Biochemist: The target is a putative PepSY-like beta-lactamase inhibitor from Flavobacterium: MKKQLTLLLTLITVNITLLSFAQEKKINTAQLPSTAQNFIKQNFKGATVTSAKLDKEMFDTDYDATLSNGVRINFDSKGNWDEIESRNGLPSSVIPKAISSYVAANFKGQNIVQIDKKIAGYDIELSNGTELEFDTAGKFLRIDD

The starting design is a 72-residue minibinder: LAILIFAIRQFRKYRRRTLRKIERRAFRIADERGGELSEEEREAFREEYVEKARELFLQQPPLYQLALALMA

Predicted structure:
Amino acid sequence: MKKQLTLLLTLITVNITLLSFAQEKKINTAQLPSTAQNFIKQNFKGATVTSAKLDKEMFDTDYDATLSNGVRINFDSKGNWDEIESRNGLPSSVIPKAISSYVAANFKGQNIVQIDKKIAGYDIELSNGTELEFDTAGKFLRIDD
Amino acid sequence: LAILIFAIRQFRKYRRRTLRKIERRAFRIADERGGELSEEEREAFREEYVEKARELFLQQPPLYQLALALMA
């Protein structure tokens, strides 16, 4: 009881102290970084941005774009993507070739519906909910769960 | 200081990714349970189900959000 209350109060205090924090603002497509706008134009031709948000958090800012084809993309403050999601599958142009080749060979009939770019590599989700990890070179590491 | 900022940024990324995973799972669940509904009703049901799942996650304390992220 006392230990849980102390941990909870500490975390509440940290969150309150960090309350100079997250604000979501709806923005126009033109307010996205030019890098993000170009990425969308090059990789999702024929799709338009239907919604964009600025997400200002404590020490960083990111942008979220939703496209007319249902694709969602998160961009960092410089306009570089770090997450892309599509229920209908992602185009190969946004997926490292080694990763798309591995999935095609080992998970036939599955589409890649989400990709996360991390410092250590990539996390992938397949249409059946299977999660895969790859290193920065696109080499398969493990199945998560 | 730089290590703390990096850790906070990583926590924020984990929180966002966990929320999006929850949304995808909620969408799949709603799609499965909405098989009796018309296409229009299914669309509304999926949207409402996803929105409720998002609200429930965002209302949780940050420690619980982190625990969910680690379990996901």

How does it sit on the target?

Structural biologist: It is modelled as two helices joined by a loop, with no reliable placement on the target. All structures and binding effects here are inferred by computation, not observed.

Biochemist: The first step mutates the binder from I to V at position 5 and E to Q at position 23. Is the variant a stronger binder?

Structural biologist: No, it is predicted to be weaker. The mutations trim a hydrophobic side chain and remove a negative charge, both in the first helix. Neither design docks convincingly, so contacts cannot explain the difference. The starting design remains the current lead.

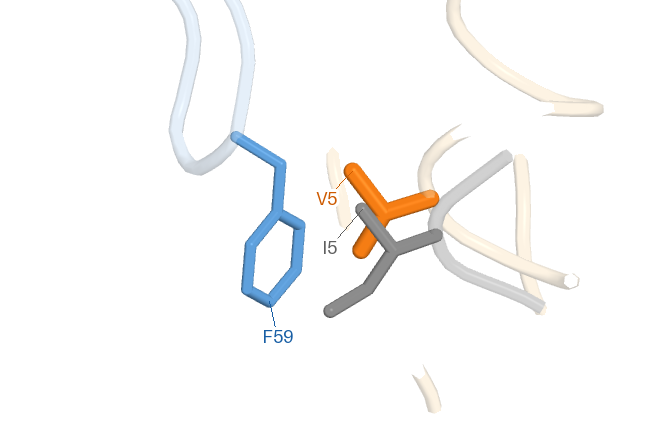
I to V at position 5 near target F59, with the old side chain gray, the new one orange and target residues blue. In every panel, a dashed line is a polar contact in that particular model; some don't hold up in repeat predictions, and the text doesn't count them.

Biochemist: Should I prioritize P to R at position 61 with P to A at position 62?

Structural biologist: Yes, predicted binding rises sharply, and this becomes the current lead. The binder now docks, laying the arginines of its first helix along an acidic stretch of target strands. Yet R61 only grazes target L19, and A62 makes no lasting contact. Proline restricts the backbone and lacks an amide hydrogen, so replacing the pair may let the second helix take a more suitable shape.

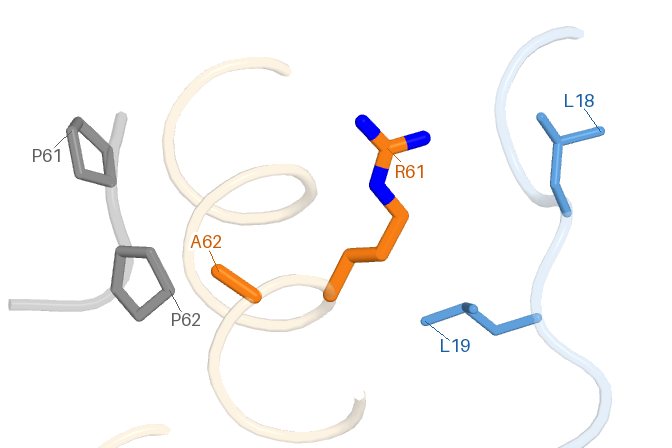
P to R at position 61 and P to A at position 62 near target L18 and L19, with the old binder overlaid on the new pose.

Biochemist: Is binding diminished by Y to I at position 49 with Y to A at position 64?

Structural biologist: Yes, greatly diminished in the prediction. Position 49 stays off the target either way, but Y64, further along the second helix, rests against target F21 and F59 and hydrogen-bonds to E57. Alanine loses all of that, and the binder shifts. The missing ring is the likelier cause, though the pair leaves that open.

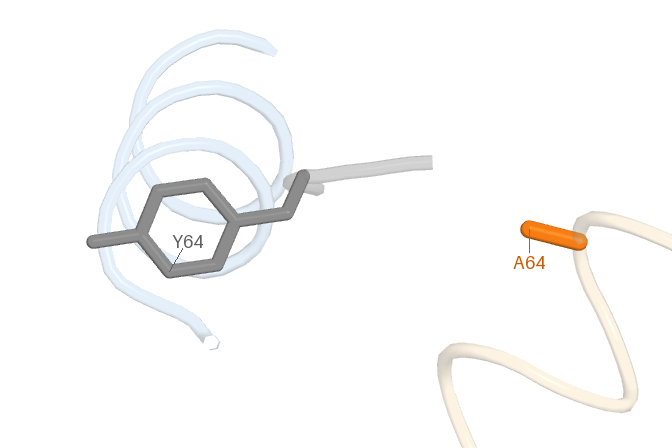
Y to A at position 64, with the old binder overlaid on the new pose.

Biochemist: Evaluate R to T at position 24 with L to K at position 37: better, worse or equivalent?

Structural biologist: Much worse, as modelled, with no dependable docking. In the current lead, R24 forms salt bridges with target E83, E85 and E125, which short, neutral threonine cannot do. Binder L37 lies in the loop without a regular partner, so I suspect position 24.

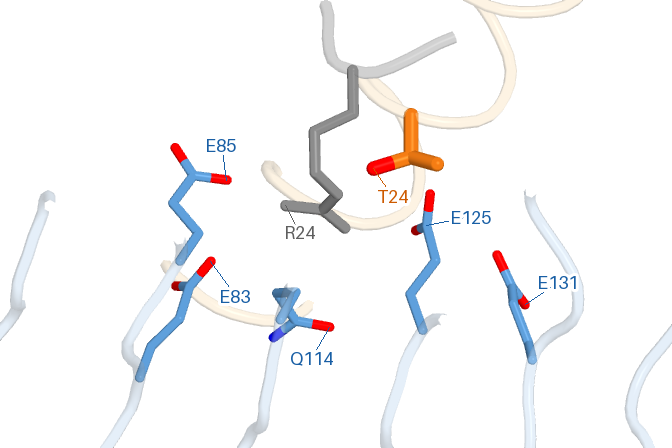
R to T at position 24, overlaid on the earlier pose, with target E83, E85 and E125.

Biochemist: Is R to M at position 17 with F to I at position 45 worth pursuing?

Structural biologist: No, it is expected to bind far worse, and its placement becomes uncertain. R17 pairs with target D116 and hydrogen-bonds to the backbone of target D82 and K117. Methionine offers length without those polar groups. Binder F45 does not engage the target but might support the fold, so either mutation could be responsible.

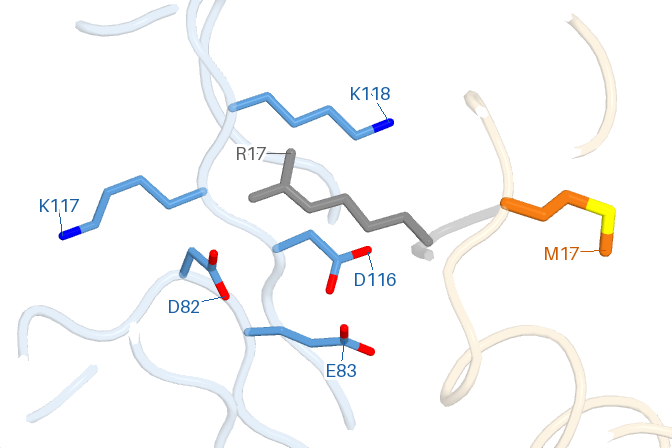
R to M at position 17, with target D82, D116 and K117.

Biochemist: Is R to Y at position 17 with R to N at position 24 an upgrade?

Structural biologist: No, a large predicted downgrade, with no settled pose. Two positive charges leave the first helix, one facing target D116 and the other the target's glutamate cluster. Tyrosine and asparagine can hydrogen-bond, but neither forms a salt bridge.

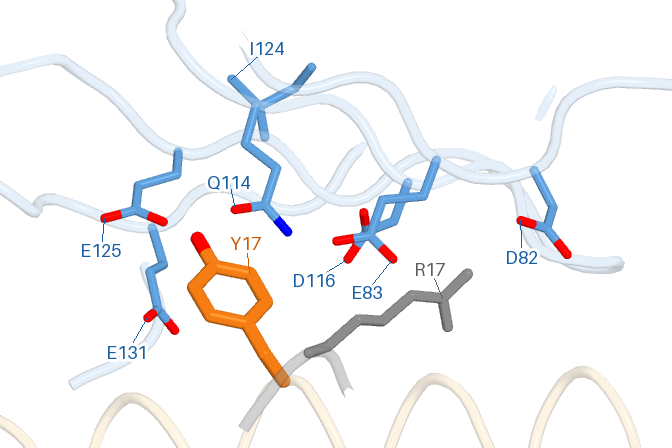
R to Y at position 17, with target D82, E83 and D116.

Biochemist: Do R to T at position 16 and R to K at position 20 make a stronger binder?

Structural biologist: No, a far weaker one by prediction, and it cannot be placed reliably. R16 bridges target D62, D82 and E83, while R20 bridges target D64 and E83 despite the nearby positive charge of target R72. Threonine drops a charge and lysine lacks arginine's broad guanidinium group, so this network plausibly unravels.

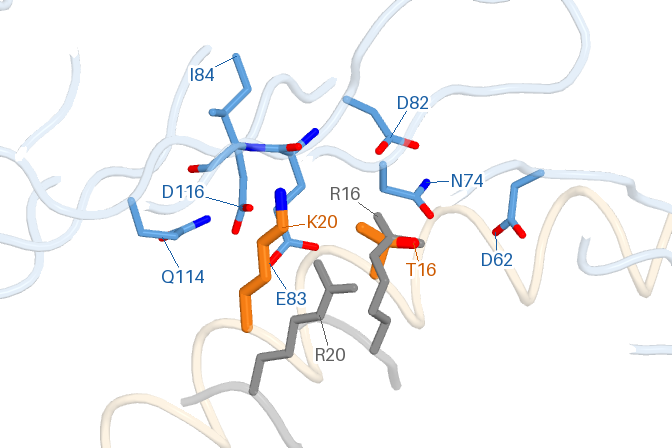
R to T at position 16 and R to K at position 20, overlaid on the earlier pose, with target D62, D82 and E83.

Biochemist: Should I prioritize R to Y at position 24 with E to F at position 36?

Structural biologist: No, computed binding falls steeply and the docking becomes unclear. Binder E36 is a loop residue with no stable target contact. Tyrosine supplies bulk where R24 met three target glutamates, which suggests that size cannot stand in for charge.

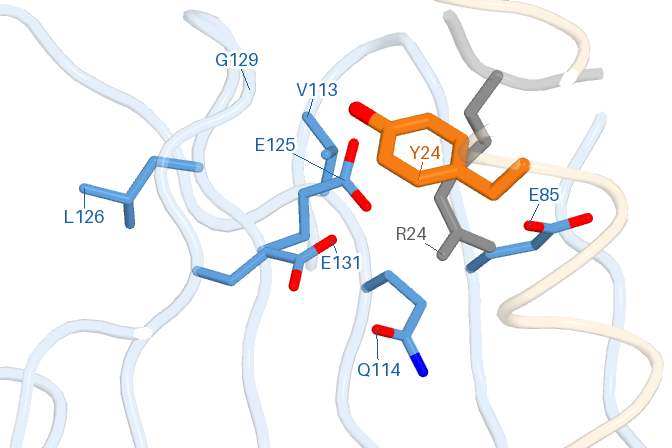
R to Y at position 24, overlaid on the earlier pose, with target E85, Q114 and E125.

Biochemist: Is binding diminished by R to H at position 12 with V to I at position 50?

Structural biologist: Yes, the model has it severely diminished, without a trustworthy pose. R12 forms salt bridges with target D55, E57, D60 and D62, plus hydrogen bonds to the target backbone. Histidine is shorter and mostly neutral, probably a poor match for that acidic pocket. Binder V50 lies outside the interface.

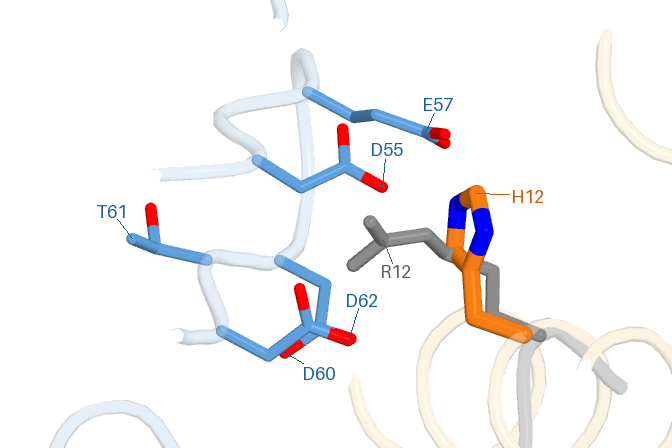
R to H at position 12, overlaid on the earlier pose, with target D55, E57, D60 and D62.

Biochemist: How do you rate R to M at position 9 with E to K at position 23: better, worse or equivalent?

Structural biologist: Far worse in predicted binding, with no clear placement. R9 pairs with target D60 and hydrogen-bonds to the backbone of target F59, while E23 pairs with target R72. Methionine removes one attraction, and lysine could turn the other into repulsion.

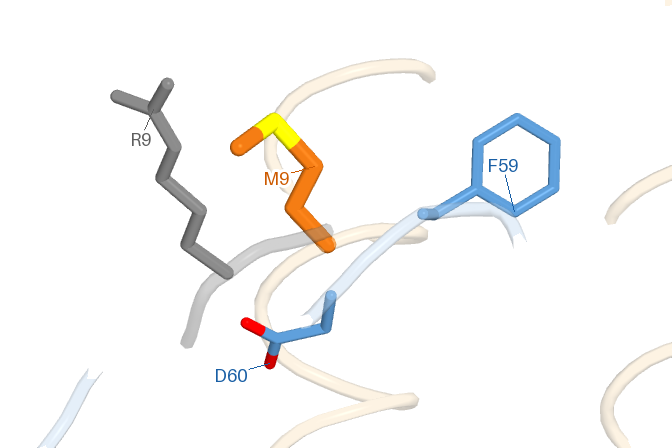
R to M at position 9, with target F59 and D60.

Biochemist: Is R to M at position 17 with R to Q at position 24 worth pursuing?

Structural biologist: No, it is computed to bind much worse and finds no definite pose. Both replacements are flexible but neutral, so neither can keep the arginines' salt bridges to target D116, E83, E85 and E125. Their separate costs are unknown.

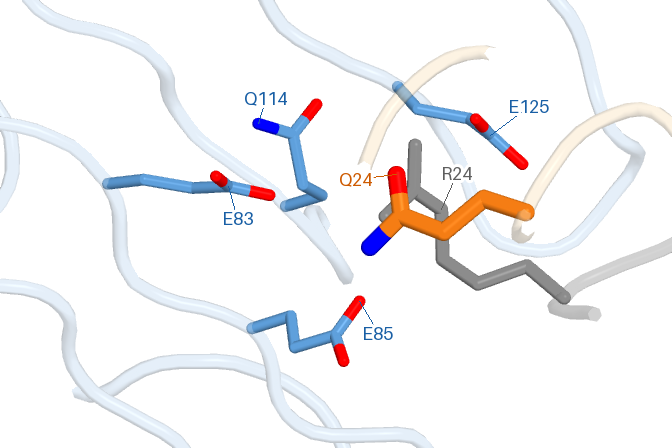
R to Q at position 24, overlaid on the earlier pose, with target E83, E85 and E125.

Biochemist: Is R to K at position 12 with K to Q at position 21 an upgrade?

Structural biologist: No, a major downgrade in the model, although it still docks. K12 keeps salt bridges to target D55, D60 and D62, but loses the one to E57 and arginine's hydrogen bonds to the target backbone. Q21 trades a salt bridge with target E131 for a hydrogen bond. Charge alone may be insufficient at position 12, though position 21 could share the cost.

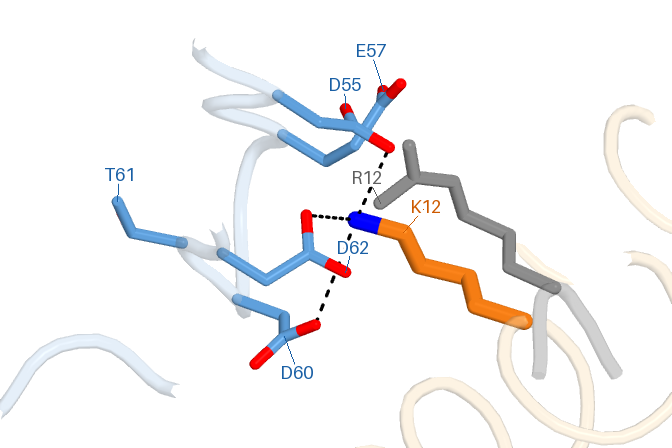
R to K at position 12, with target D55, E57, D60 and D62.

Biochemist: Is the variant with R to Y at position 12 and R to K at position 17 stronger?

Structural biologist: No, it is predicted to be much weaker, with its docking unresolved. Lysine preserves the charge that faced target D116, but tyrosine brings a neutral ring to where R12 met the acids around target D60. That seems the more disruptive change.

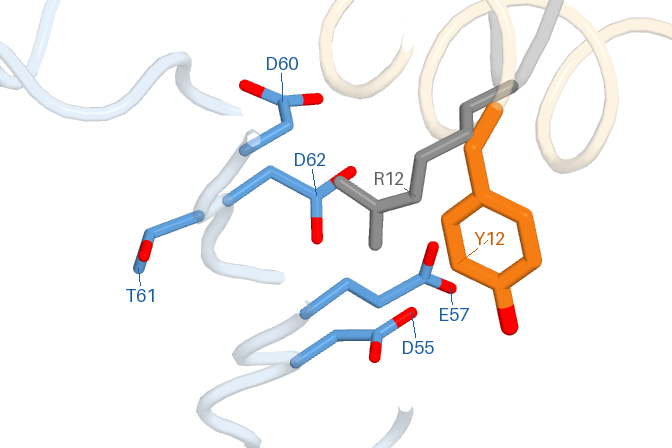
R to Y at position 12, overlaid on the earlier pose, with target D55, E57, D60 and D62.

Biochemist: Should I give priority to R to K at position 9 with R to Y at position 20?

Structural biologist: No, expected binding drops heavily, and no convincing pose emerges. Lysine may not reproduce R9's hydrogen bond to the backbone of target F59, and tyrosine cannot replace R20's salt bridges to target D64 and E83.

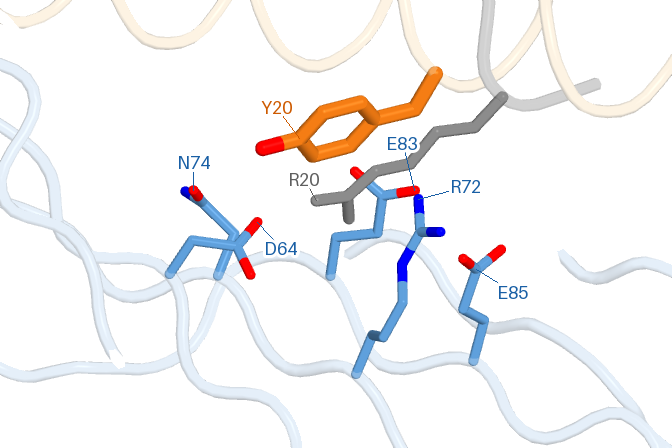
R to Y at position 20, overlaid on the earlier pose, with target D64, R72 and E83.

Biochemist: Is binding diminished by F to Y at position 27 with Y to A at position 64?

Structural biologist: Yes, by a wide predicted margin, and the placement is unreliable. F27 leans on target R87, and tyrosine only adds a hydroxyl. Alanine again removes the ring lying against target F21 and F59, which strengthens the case for Y64 without isolating it.

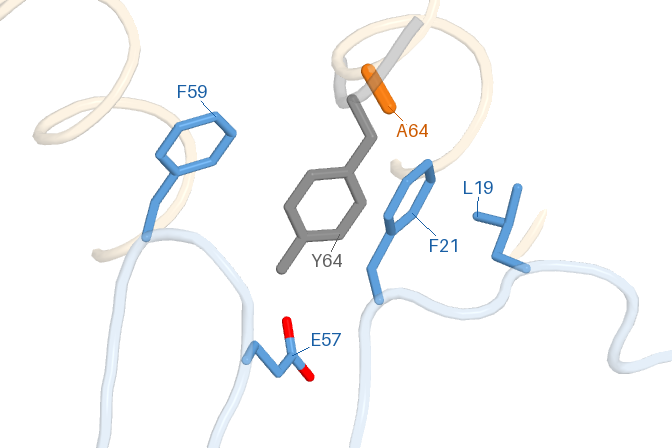
Y to A at position 64, overlaid on the earlier pose, with target F21, E57 and F59.

Biochemist: Evaluate I to A at position 5 with R to Q at position 24.

Structural biologist: A much worse binder, as computed, in a shifted pose. I5 nestles against target F59, which alanine hardly reaches. Q24 hydrogen-bonds to target E85 and Q114 but gives up arginine's salt bridges. New ones elsewhere, including binder R15 with target D55, apparently fail to compensate.

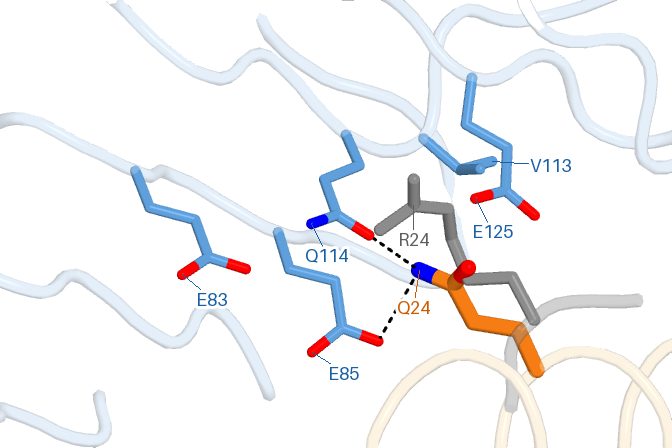
R to Q at position 24, with target E83, E85, Q114 and E125.

Biochemist: Is F to D at position 27 with Y to E at position 64 worth pursuing?

Structural biologist: No, modelled binding is far worse, with no secure docking. Aspartate might in principle pair with target R87, but both aromatic contacts are sacrificed. Glutamate probably suits neither the hydrophobic target F21 and F59 nor the negative target E57.

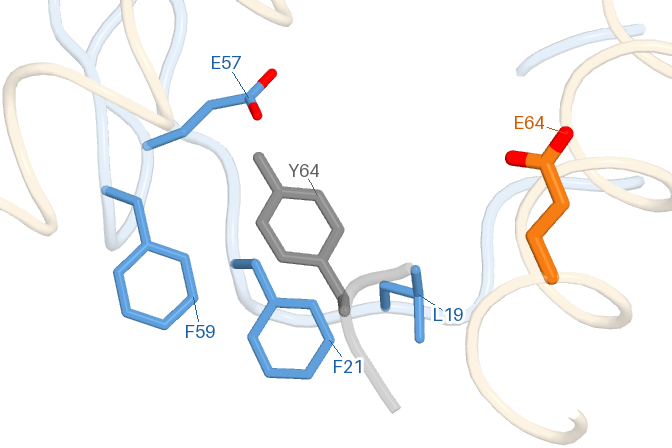
Y to E at position 64, overlaid on the earlier pose, with target F21, E57 and F59.

Biochemist: Is R to S at position 17 with L to R at position 68 an upgrade?

Structural biologist: Yes, a large predicted upgrade, and both mutations carry into the current lead. S17 hydrogen-bonds to target D116 in place of arginine's salt bridge and backbone contacts. R68 lies against target M58, as leucine did. The binder shifts, bringing Y64 onto target M58 too, while binder R9 and K13 lose salt bridges to target D60 and D82.

These contacts do not fully explain the gain. A small residue at position 17 may allow better seating, or R68 may suit the acidic target. Evidently R17 is dispensable in this combination, so the earlier losses cannot simply be blamed on its removal.

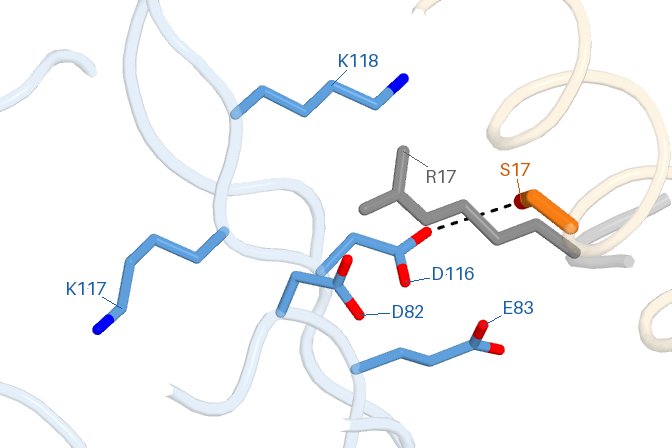
R to S at position 17, with target D82, D116 and K117.

Biochemist: Do F to Y at position 27 and F to D at position 57 make a stronger binder?

Structural biologist: No, it is predicted to be far weaker than the current lead, and lacks a well-defined pose. F57 covers target L19, a hydrophobic contact that aspartate is ill suited to keep. Tyrosine might retain F27's contact with target R87, but it appears in two losing pairs, so I cannot call it harmless.

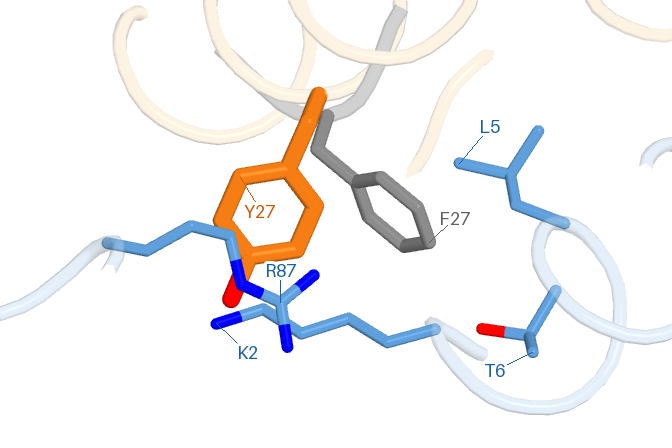
F to Y at position 27, overlaid on the earlier pose, with target K2, L5, T6 and R87.

Biochemist: Which design comes out best overall?

Structural biologist: The one with P to R at position 61, P to A at position 62, R to S at position 17 and L to R at position 68. Its interface is confidently modelled, and it is predicted to bind far better than the start: LAILIFAIRQFRKYRRSTLRKIERRAFRIADERGGELSEEEREAFREEYVEKARELFLQQRALYQLARALMA

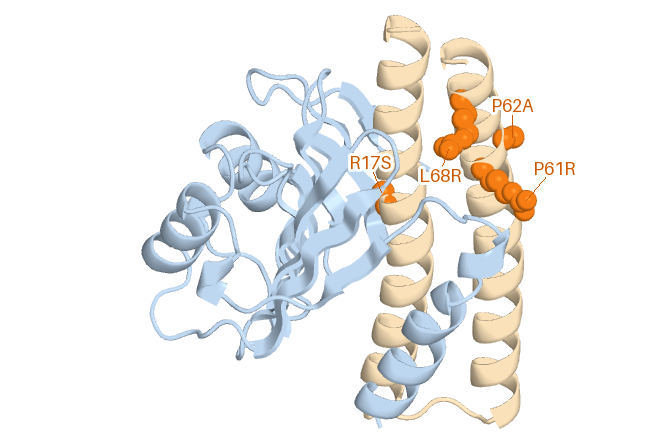
The final complex, with the target pale blue, the binder pale orange and side chains that differ from the start as orange spheres.

Biochemist: So what does this target want from a binder?

Structural biologist: The predictions favor a helix presenting arginines to its acidic strands: R12 at target D55, E57, D60 and D62, R16 and R20 around target E83, and R24 at target E83, E85 and E125. Alongside them, binder R9 reaches the backbone of target F59, K21 and E23 complement target E131 and R72, and a small polar serine serves at position 17.

They also favor hydrophobic cover, with binder I5 on target F59, F57 on target L19, and Y64 among target F21, M58 and F59, plus binder F27 against target R87. The favored second helix has R61 and A62 in place of prolines, and R68 on target M58.

The predictions argue against neutral residues at positions 12 and 24, against assuming lysine can replace arginine, and against swapping interface rings for small or acidic side chains. Because every step pairs two mutations, each preference at a single position remains an inference.